# Editing a nanobody against N5-carboxyaminoimidazole ribonucleotide mutase

The starting design was a 120-residue nanobody modelled against N5-carboxyaminoimidazole ribonucleotide mutase from Campylobacterales. All structures and binding effects here were computed, and would need experiments to confirm them.

Target sequence: MKFVSIIIGSNSDFDVMKKCTETFEKFNVNYELTVLSLYDSIEKIKDYIKCAEEKGAVSFIVASSINGCLASSVASGTTKPIIAVPIKDKNFDGSTAILSTINKPLAMPVATVALDEEGAINSAYLAVQILALNDNELAVKLKEDRIVMLNKVQTAAKNIEVLL

Starting design: QVQLVESGGGLVQPGGSLRLSCAASGFKFYIYWMSWVRQAPGEGFEWVSSIDHSGNVYDGDSAKGRFTTSRDDAKNTLYLQMSNLQPEDTGVYYCATRLSFSSRGEFDSWGQGTQVTVSS

In silico complex, binder last:
Amino acid sequence: MKFVSIIIGSNSDFDVMKKCTETFEKFNVNYELTVLSLYDSIEKIKDYIKCAEEKGAVSFIVASSINGCLASSVASGTTKPIIAVPIKDKNFDGSTAILSTINKPLAMPVATVALDEEGAINSAYLAVQILALNDNELAVKLKEDRIVMLNKVQTAAKNIEVLL
Amino acid sequence: QVQLVESGGGLVQPGGSLRLSCAASGFKFYIYWMSWVRQAPGEGFEWVSSIDHSGNVYDGDSAKGRFTTSRDDAKNTLYLQMSNLQPEDTGVYYCATRLSFSSRGEFDSWGQGTQVTVSS
């Protein structure tokens, strides 16, 4: 069964990445979540990736509040798409988190679309978009979701006009 | 091929103790989460406990204060030390494994179970 693998660098990153799991649940996309840190061996990370691919992982979302080494380690072990979610902590600002997920070795790209909760949400959307390339029902769900989001914006604007 | 073989079940009087073991083979045990799940006669499955690949233990309500879960990665073995057993603990105890938390709530593999009976 196909699924998206979500790797978080520590248990504390789950509060942010709950937005990612909620987004997958909205689209009925299967996901599997695990904790792997920079302090886990390279061998353990490679073994996880191999087992996850054999189970049906089609892409990996890697969230960490530490530098981009975890995402790079995952990218070195697979040819599946890697999407990084840099998470700010008290020791890193947002620009440092983003820069740590780019400038990766040739032919091992890592996609980063946003930080923190916006990153959690948008990483899930990007993974859904990748899945939808070969899933027409999911592609329709994505289009319908966009219409719902536009309607929410139009409704909110209309309510403000009534109050004014 | 993945195999999970439970052992250590049996008949015990109320207040007694048992130690269950689960011998694992055919997969890289050390990266997997291991769990104990039980089923009383005529009832659904009840999660007892889990232990992650880092050794952190997560107990269900039935396990708190009475059961101790541990793993030995060198021996590919999961353990459940049960103490102060009561008749409501009667059931089949299963060893189950998963690579990661699944949105579908499923385990990757299950053992065949070992019977625990608590009666006078």

Residues are numbered sequentially along each chain, without an antibody numbering scheme.

The binder's CDR1 loop lay against a target helix, with K28, Y30 and I31 gathered around the target's D47. In CDR2, H53 hydrogen-bonded to target V35 and K44. CDR3 reached the helix through L99 and D108, while its F101 and S103 paired backbone to backbone with a target strand. Each round edited the best design so far, called the parent.

Round 1. When it came to I31F, L99F and D108N together, predicted binding got much worse. In the parent, I31 and L99 packed along the helix from target K44 to K55, and D108 formed a salt bridge with that K55. The variant could not be placed reliably. Two new rings may have crowded the helix, but no single edit could be blamed.

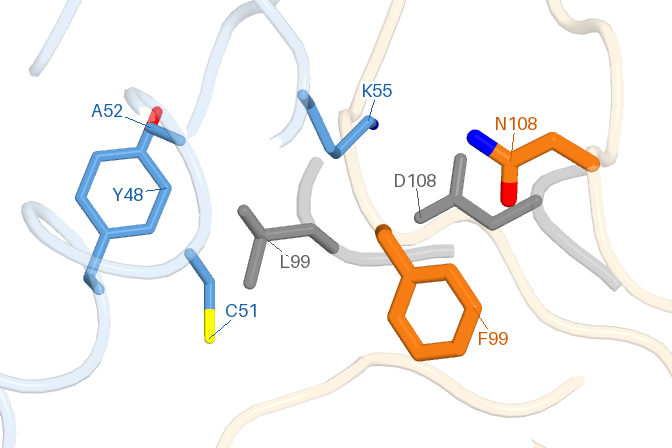
L99F and D108N overlaid on the parent's pose near target Y48, C51, A52 and K55, with old side chains gray, new ones orange and target residues blue. Dashes in these pictures mark polar contacts in a single prediction; the description keeps to bonds found in a majority of the models.

Round 2. The prediction for D108W was sharply impaired binding. The aspartate had paired with target K55, despite sitting near the like charge of target E32. Tryptophan found no lasting contact, and binder H53 lost its hydrogen bond to target K44. The salt bridge was probably worth more than the nearby repulsion cost.

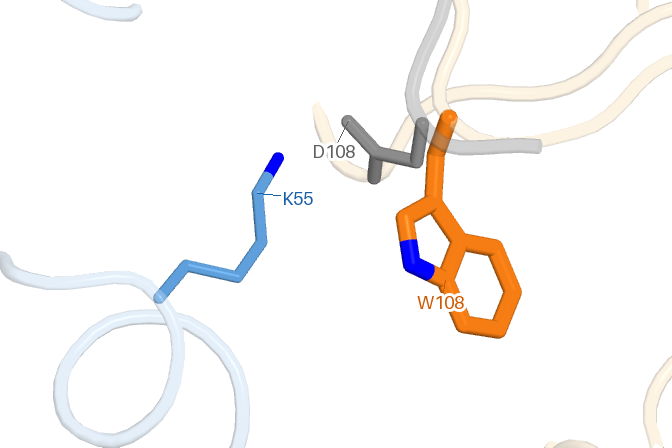
D108W beside target K55.

Round 3. The takeaway for S102K was that modelled binding deteriorated. Like serine, lysine rested against target E32, but it brought a positive charge close to target K55. Binder S103 lost a hydrogen bond to target Y31, and binder R104 let go of target M1 and N30. Repulsion may have unsettled this stretch of the loop.

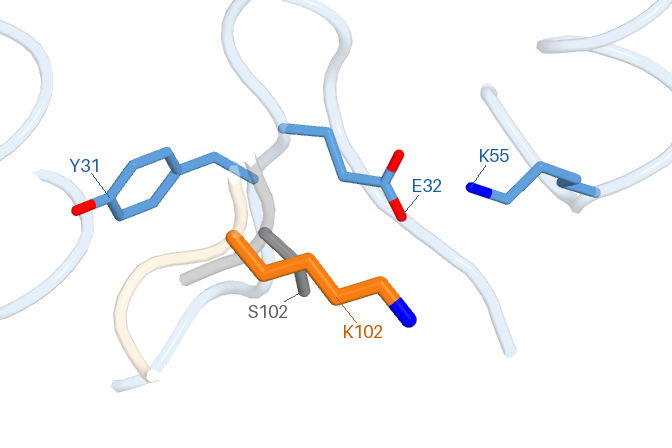
S102K with target Y31, E32 and K55.

Round 4. Introduced into the parent, F101D severely impaired predicted binding. Phenylalanine had shared a backbone hydrogen bond with target L33, and the variant had no dependable pose. Aspartate has the same backbone, so that bond alone does not explain the result. Partly burying a charge may have been costly.

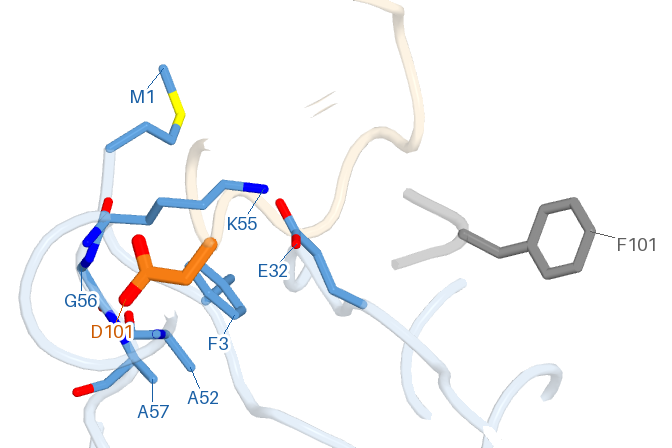
F101D overlaid on the parent's pose near target M1, F3, E32 and K55.

Round 5. Carrying Y30F, the binder was predicted to bind far more weakly than the parent. The ring still lay against target K44, but the hydrogen bond to target D47 was gone. Since the edit removed only a hydroxyl, that bond was the likely difference.

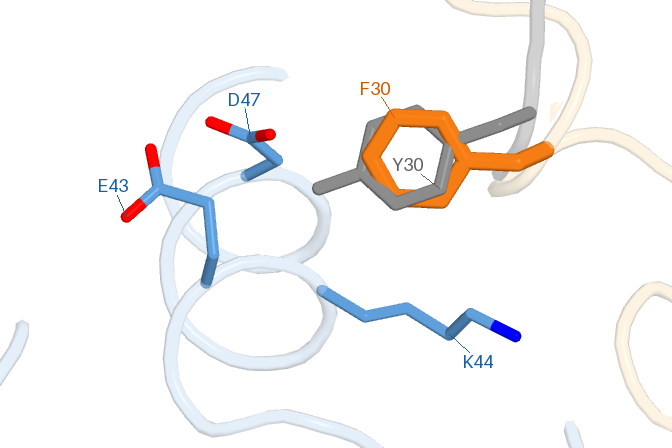
Y30F with target E43, K44 and D47.

Round 6. With H53P, R98Q and S100A in place, the binder was expected to bind much better, and it became the parent. Proline gave up histidine's bond to target V35 and used its backbone to hydrogen-bond to target K44. Alanine traded serine's hydrogen bond with target E32 for packing against target E32 and L33. Position 98 had no stable contact before or after.

Elsewhere, binder W33 settled against target T34, while binder D52 and S54 picked up target V35. CDR2 may have seated more snugly, though the gain could not be assigned to one edit.

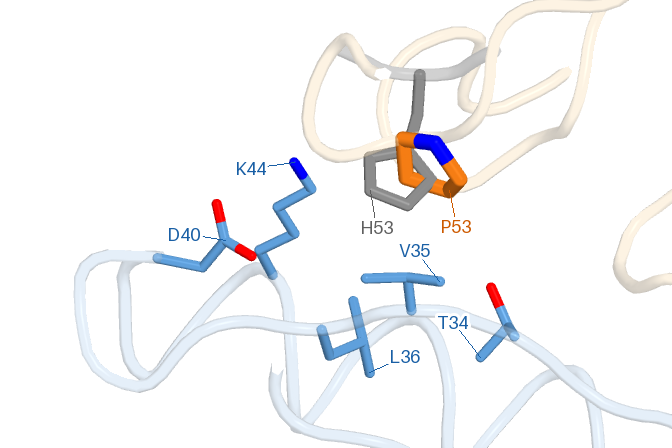
H53P with target T34, V35, L36, D40 and K44.

Round 7. As for P53E, A100N and S102Y, computed binding got far worse. The parent's residues had touched target K44, E32 and L33, but no reliable pose emerged for their replacements. All three were larger, so crowding was one possible cause.

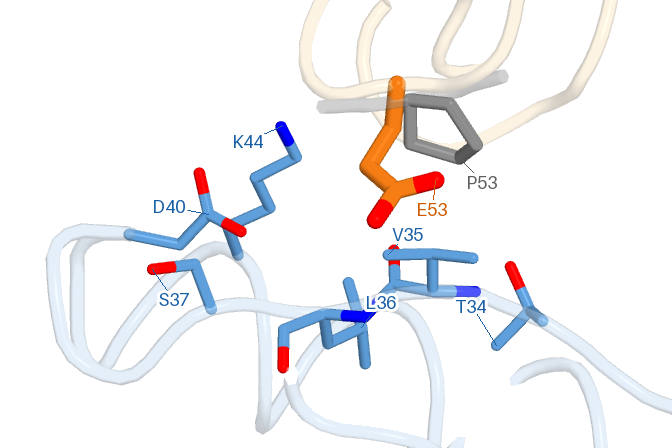
P53E overlaid on the parent's pose near target T34, V35, D40 and K44.

Round 8. Modelling Y30E gave greatly impaired binding. Glutamate lost both the packing against target K44 and the hydrogen bond to target D47. It also set a negative charge beside that aspartate, probably turning an attraction into a repulsion.

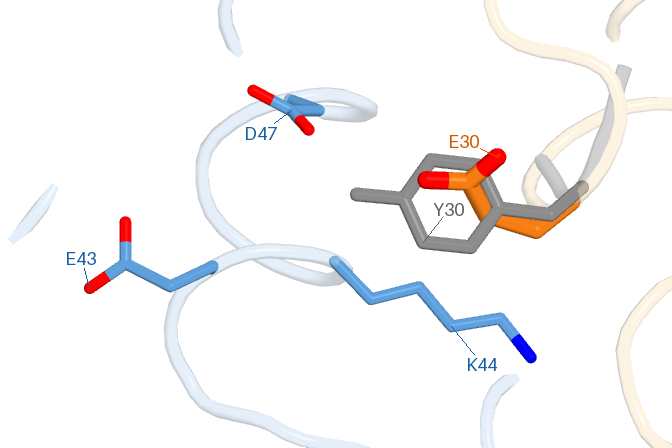
Y30E with target E43, K44 and D47.

Round 9. The verdict on Y30F, now in the newer parent, was that predicted binding deteriorated. Phenylalanine leaned on target E43 as well as K44, but again could not hydrogen-bond to target D47. The drop was milder than in round 5, yet the added packing apparently could not replace the hydroxyl.

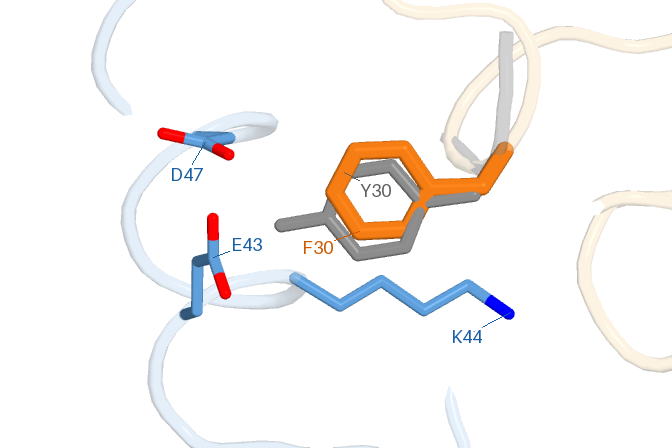
Y30F beside target E43, K44 and D47.

Round 10. Once introduced, P53R impaired modelled binding. Arginine exchanged proline's bond to target K44 for hydrogen bonds to target T34 and the V35 backbone. Although CDR3 gained some packing, binder W33 lost its hold on target T34, and binder I31 left target K44. The long side chain seemed to make its bonds at its neighbours' expense.

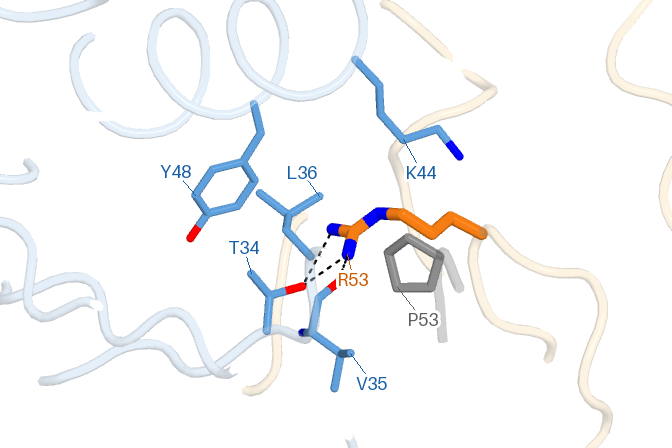
P53R with target T34, V35, L36, K44 and Y48.

Round 11. Carrying L99A, F101Y and R104P, the binder formed a much weaker predicted interaction than the parent. Leucine had nestled among target Y48, C51, A52 and K55, whereas alanine only grazed the surface. Tyrosine kept the backbone bond to target L33, and proline lost arginine's contacts with target M1 and N30. Lost packing was a plausible cause, but the edits were tested together.

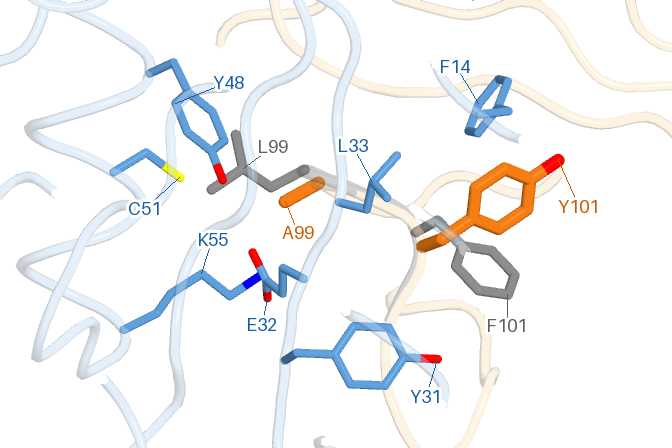
L99A and F101Y with target F14, Y31, L33, Y48, C51 and K55.

Round 12. With F101Y alone, the binder was expected to bind about as well as the parent, which was retained. Tyrosine preserved the backbone bond to target L33 and added packing against target Y31, to no clear benefit. This pointed to L99A, R104P or both as the trouble in round 11.

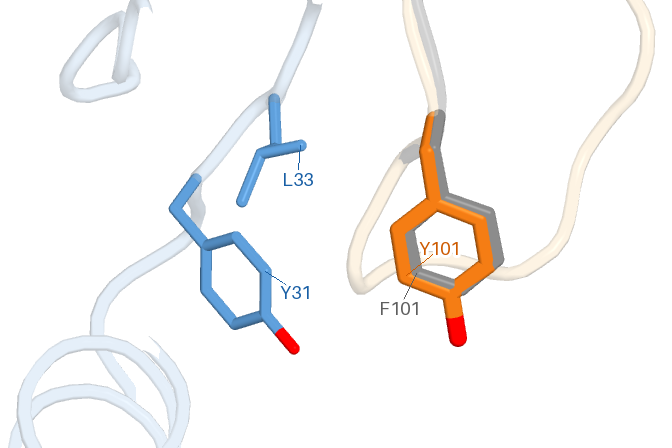
F101Y with target Y31 and L33.

Round 13. When it came to F101L, predicted binding got better, and the edit was carried forward. Leucine kept the backbone bond to target L33 and reached target F14. Binder W33 gained packing against target V35, while binder S54 lost its hydrogen bond there. A branched, nonpolar side chain may have fitted beside the target's F14 better than either aromatic ring.

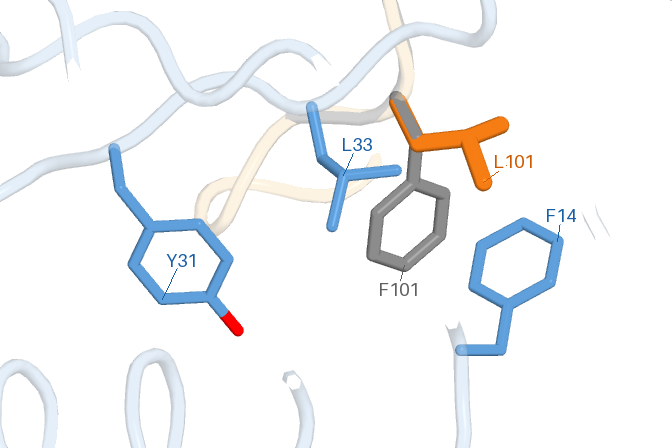
F101L with target F14, Y31 and L33.

Round 14. The computed result for Y30F, I31V and N56L was severely impaired binding. In the parent, Y30 and I31 had gripped the helix around target K44 and D47, and N56 had touched target N11. The variant had no trustworthy pose. Y30F had already hurt on its own, but the effects of the other two edits remained unknown.

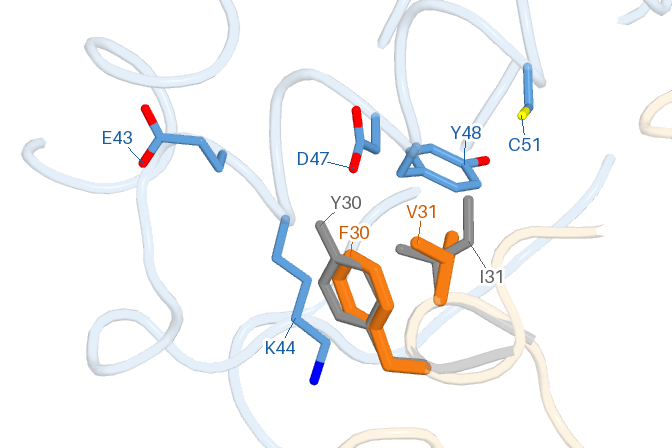
I31V and Y30F overlaid on the parent's pose near target K44, D47 and C51.

Round 15. The upshot of Y32F was that modelled binding held steady, and the parent stayed. Neither ring made lasting contact with the target. Unlike the hydroxyl of binder Y30, this one had no partner across the interface, which probably made it dispensable.

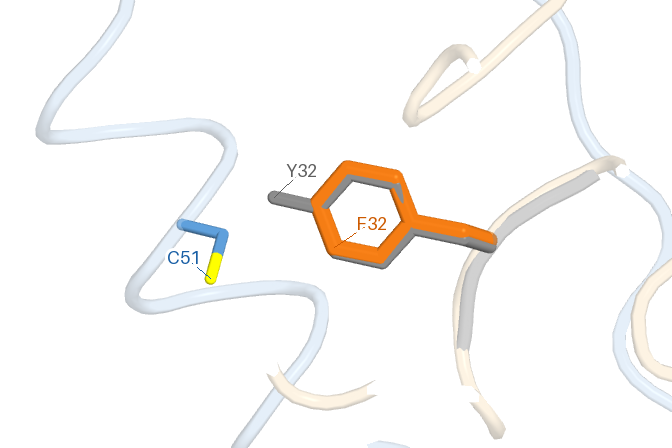
Y32F with target C51.

Round 16. Introduced together, Y30N, Y58H and S103P greatly impaired predicted binding. The original residues had hydrogen-bonded to target D47, N11 and Y31 respectively, and binder Y58 had also rested on target F14. The variant could not be positioned with confidence. Shorter side chains may have fallen out of reach, and proline lacks a backbone NH for strand pairing, but these effects could not be separated.

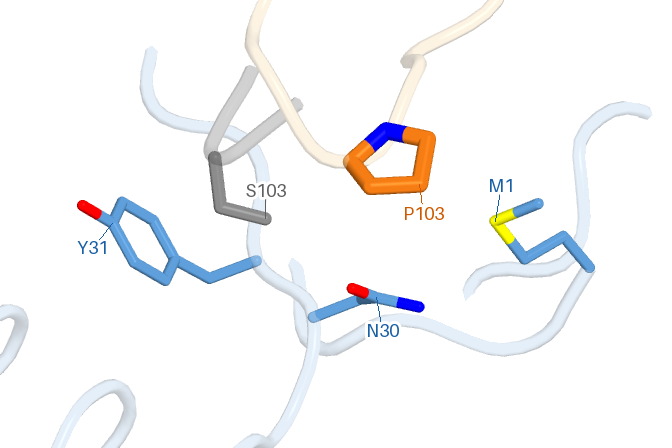
S103P overlaid on the parent's pose near target M1, N30 and Y31.

Round 17. Carrying S103A, the binder roughly matched the parent in predicted binding, and the edit was not kept. Alanine still lay against target Y31 but lost the hydrogen bonds to it, and binder L99 slipped off target K55. Those contacts apparently contributed little on balance.

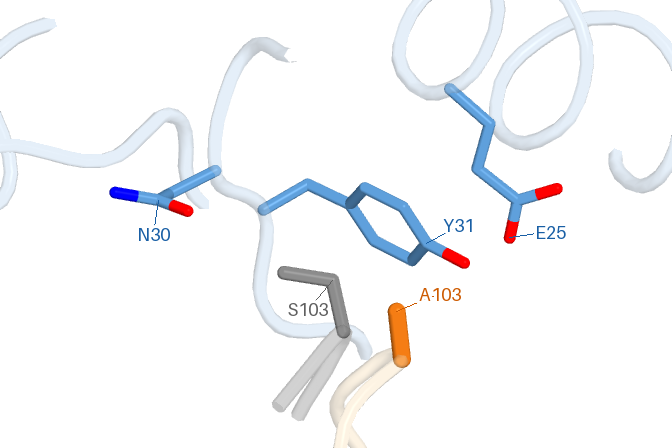
S103A with target E25, N30 and Y31.

The best design overall came from round 13 and carried H53P, R98Q, S100A and F101L. It had a confidently modelled interface and was predicted to bind far better than the starting design.

Final design: QVQLVESGGGLVQPGGSLRLSCAASGFKFYIYWMSWVRQAPGEGFEWVSSIDPSGNVYDGDSAKGRFTTSRDDAKNTLYLQMSNLQPEDTGVYYCATQLALSSRGEFDSWGQGTQVTVSS

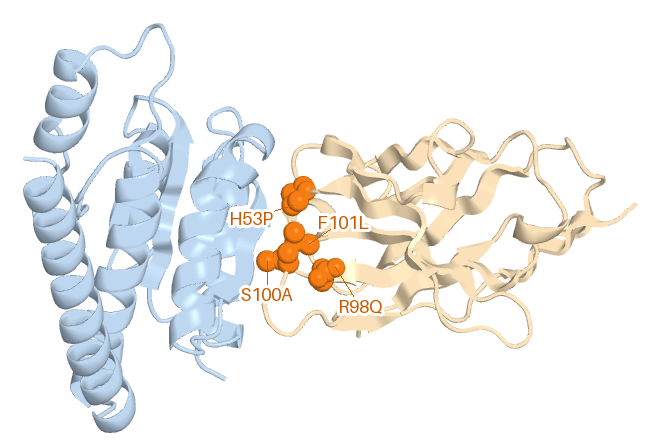
The final complex, with the target pale blue, the binder pale orange and the side chains from H53P, R98Q, S100A and F101L as orange spheres.

Along the target helix, the predictions favored a binder with tyrosine at 30 to hydrogen-bond to target D47, and aspartate at 108 to pair with target K55. Binder I31 and L99 supplied nonpolar packing, though neither was edited alone. Along the target strand, they favored leucine at binder position 101, which joined a backbone bond to target L33 with packing on target F14. Compact residues at binder positions 53 and 100 were favored as part of a set with R98Q, while positions 32 and 103 tolerated losing a hydroxyl.

The predictions argued against removing the hydroxyl at binder position 30, placing an acid at 30 or 101, putting a long, positive side chain at 53 or 102, or trading the salt bridge at 108 for bulk.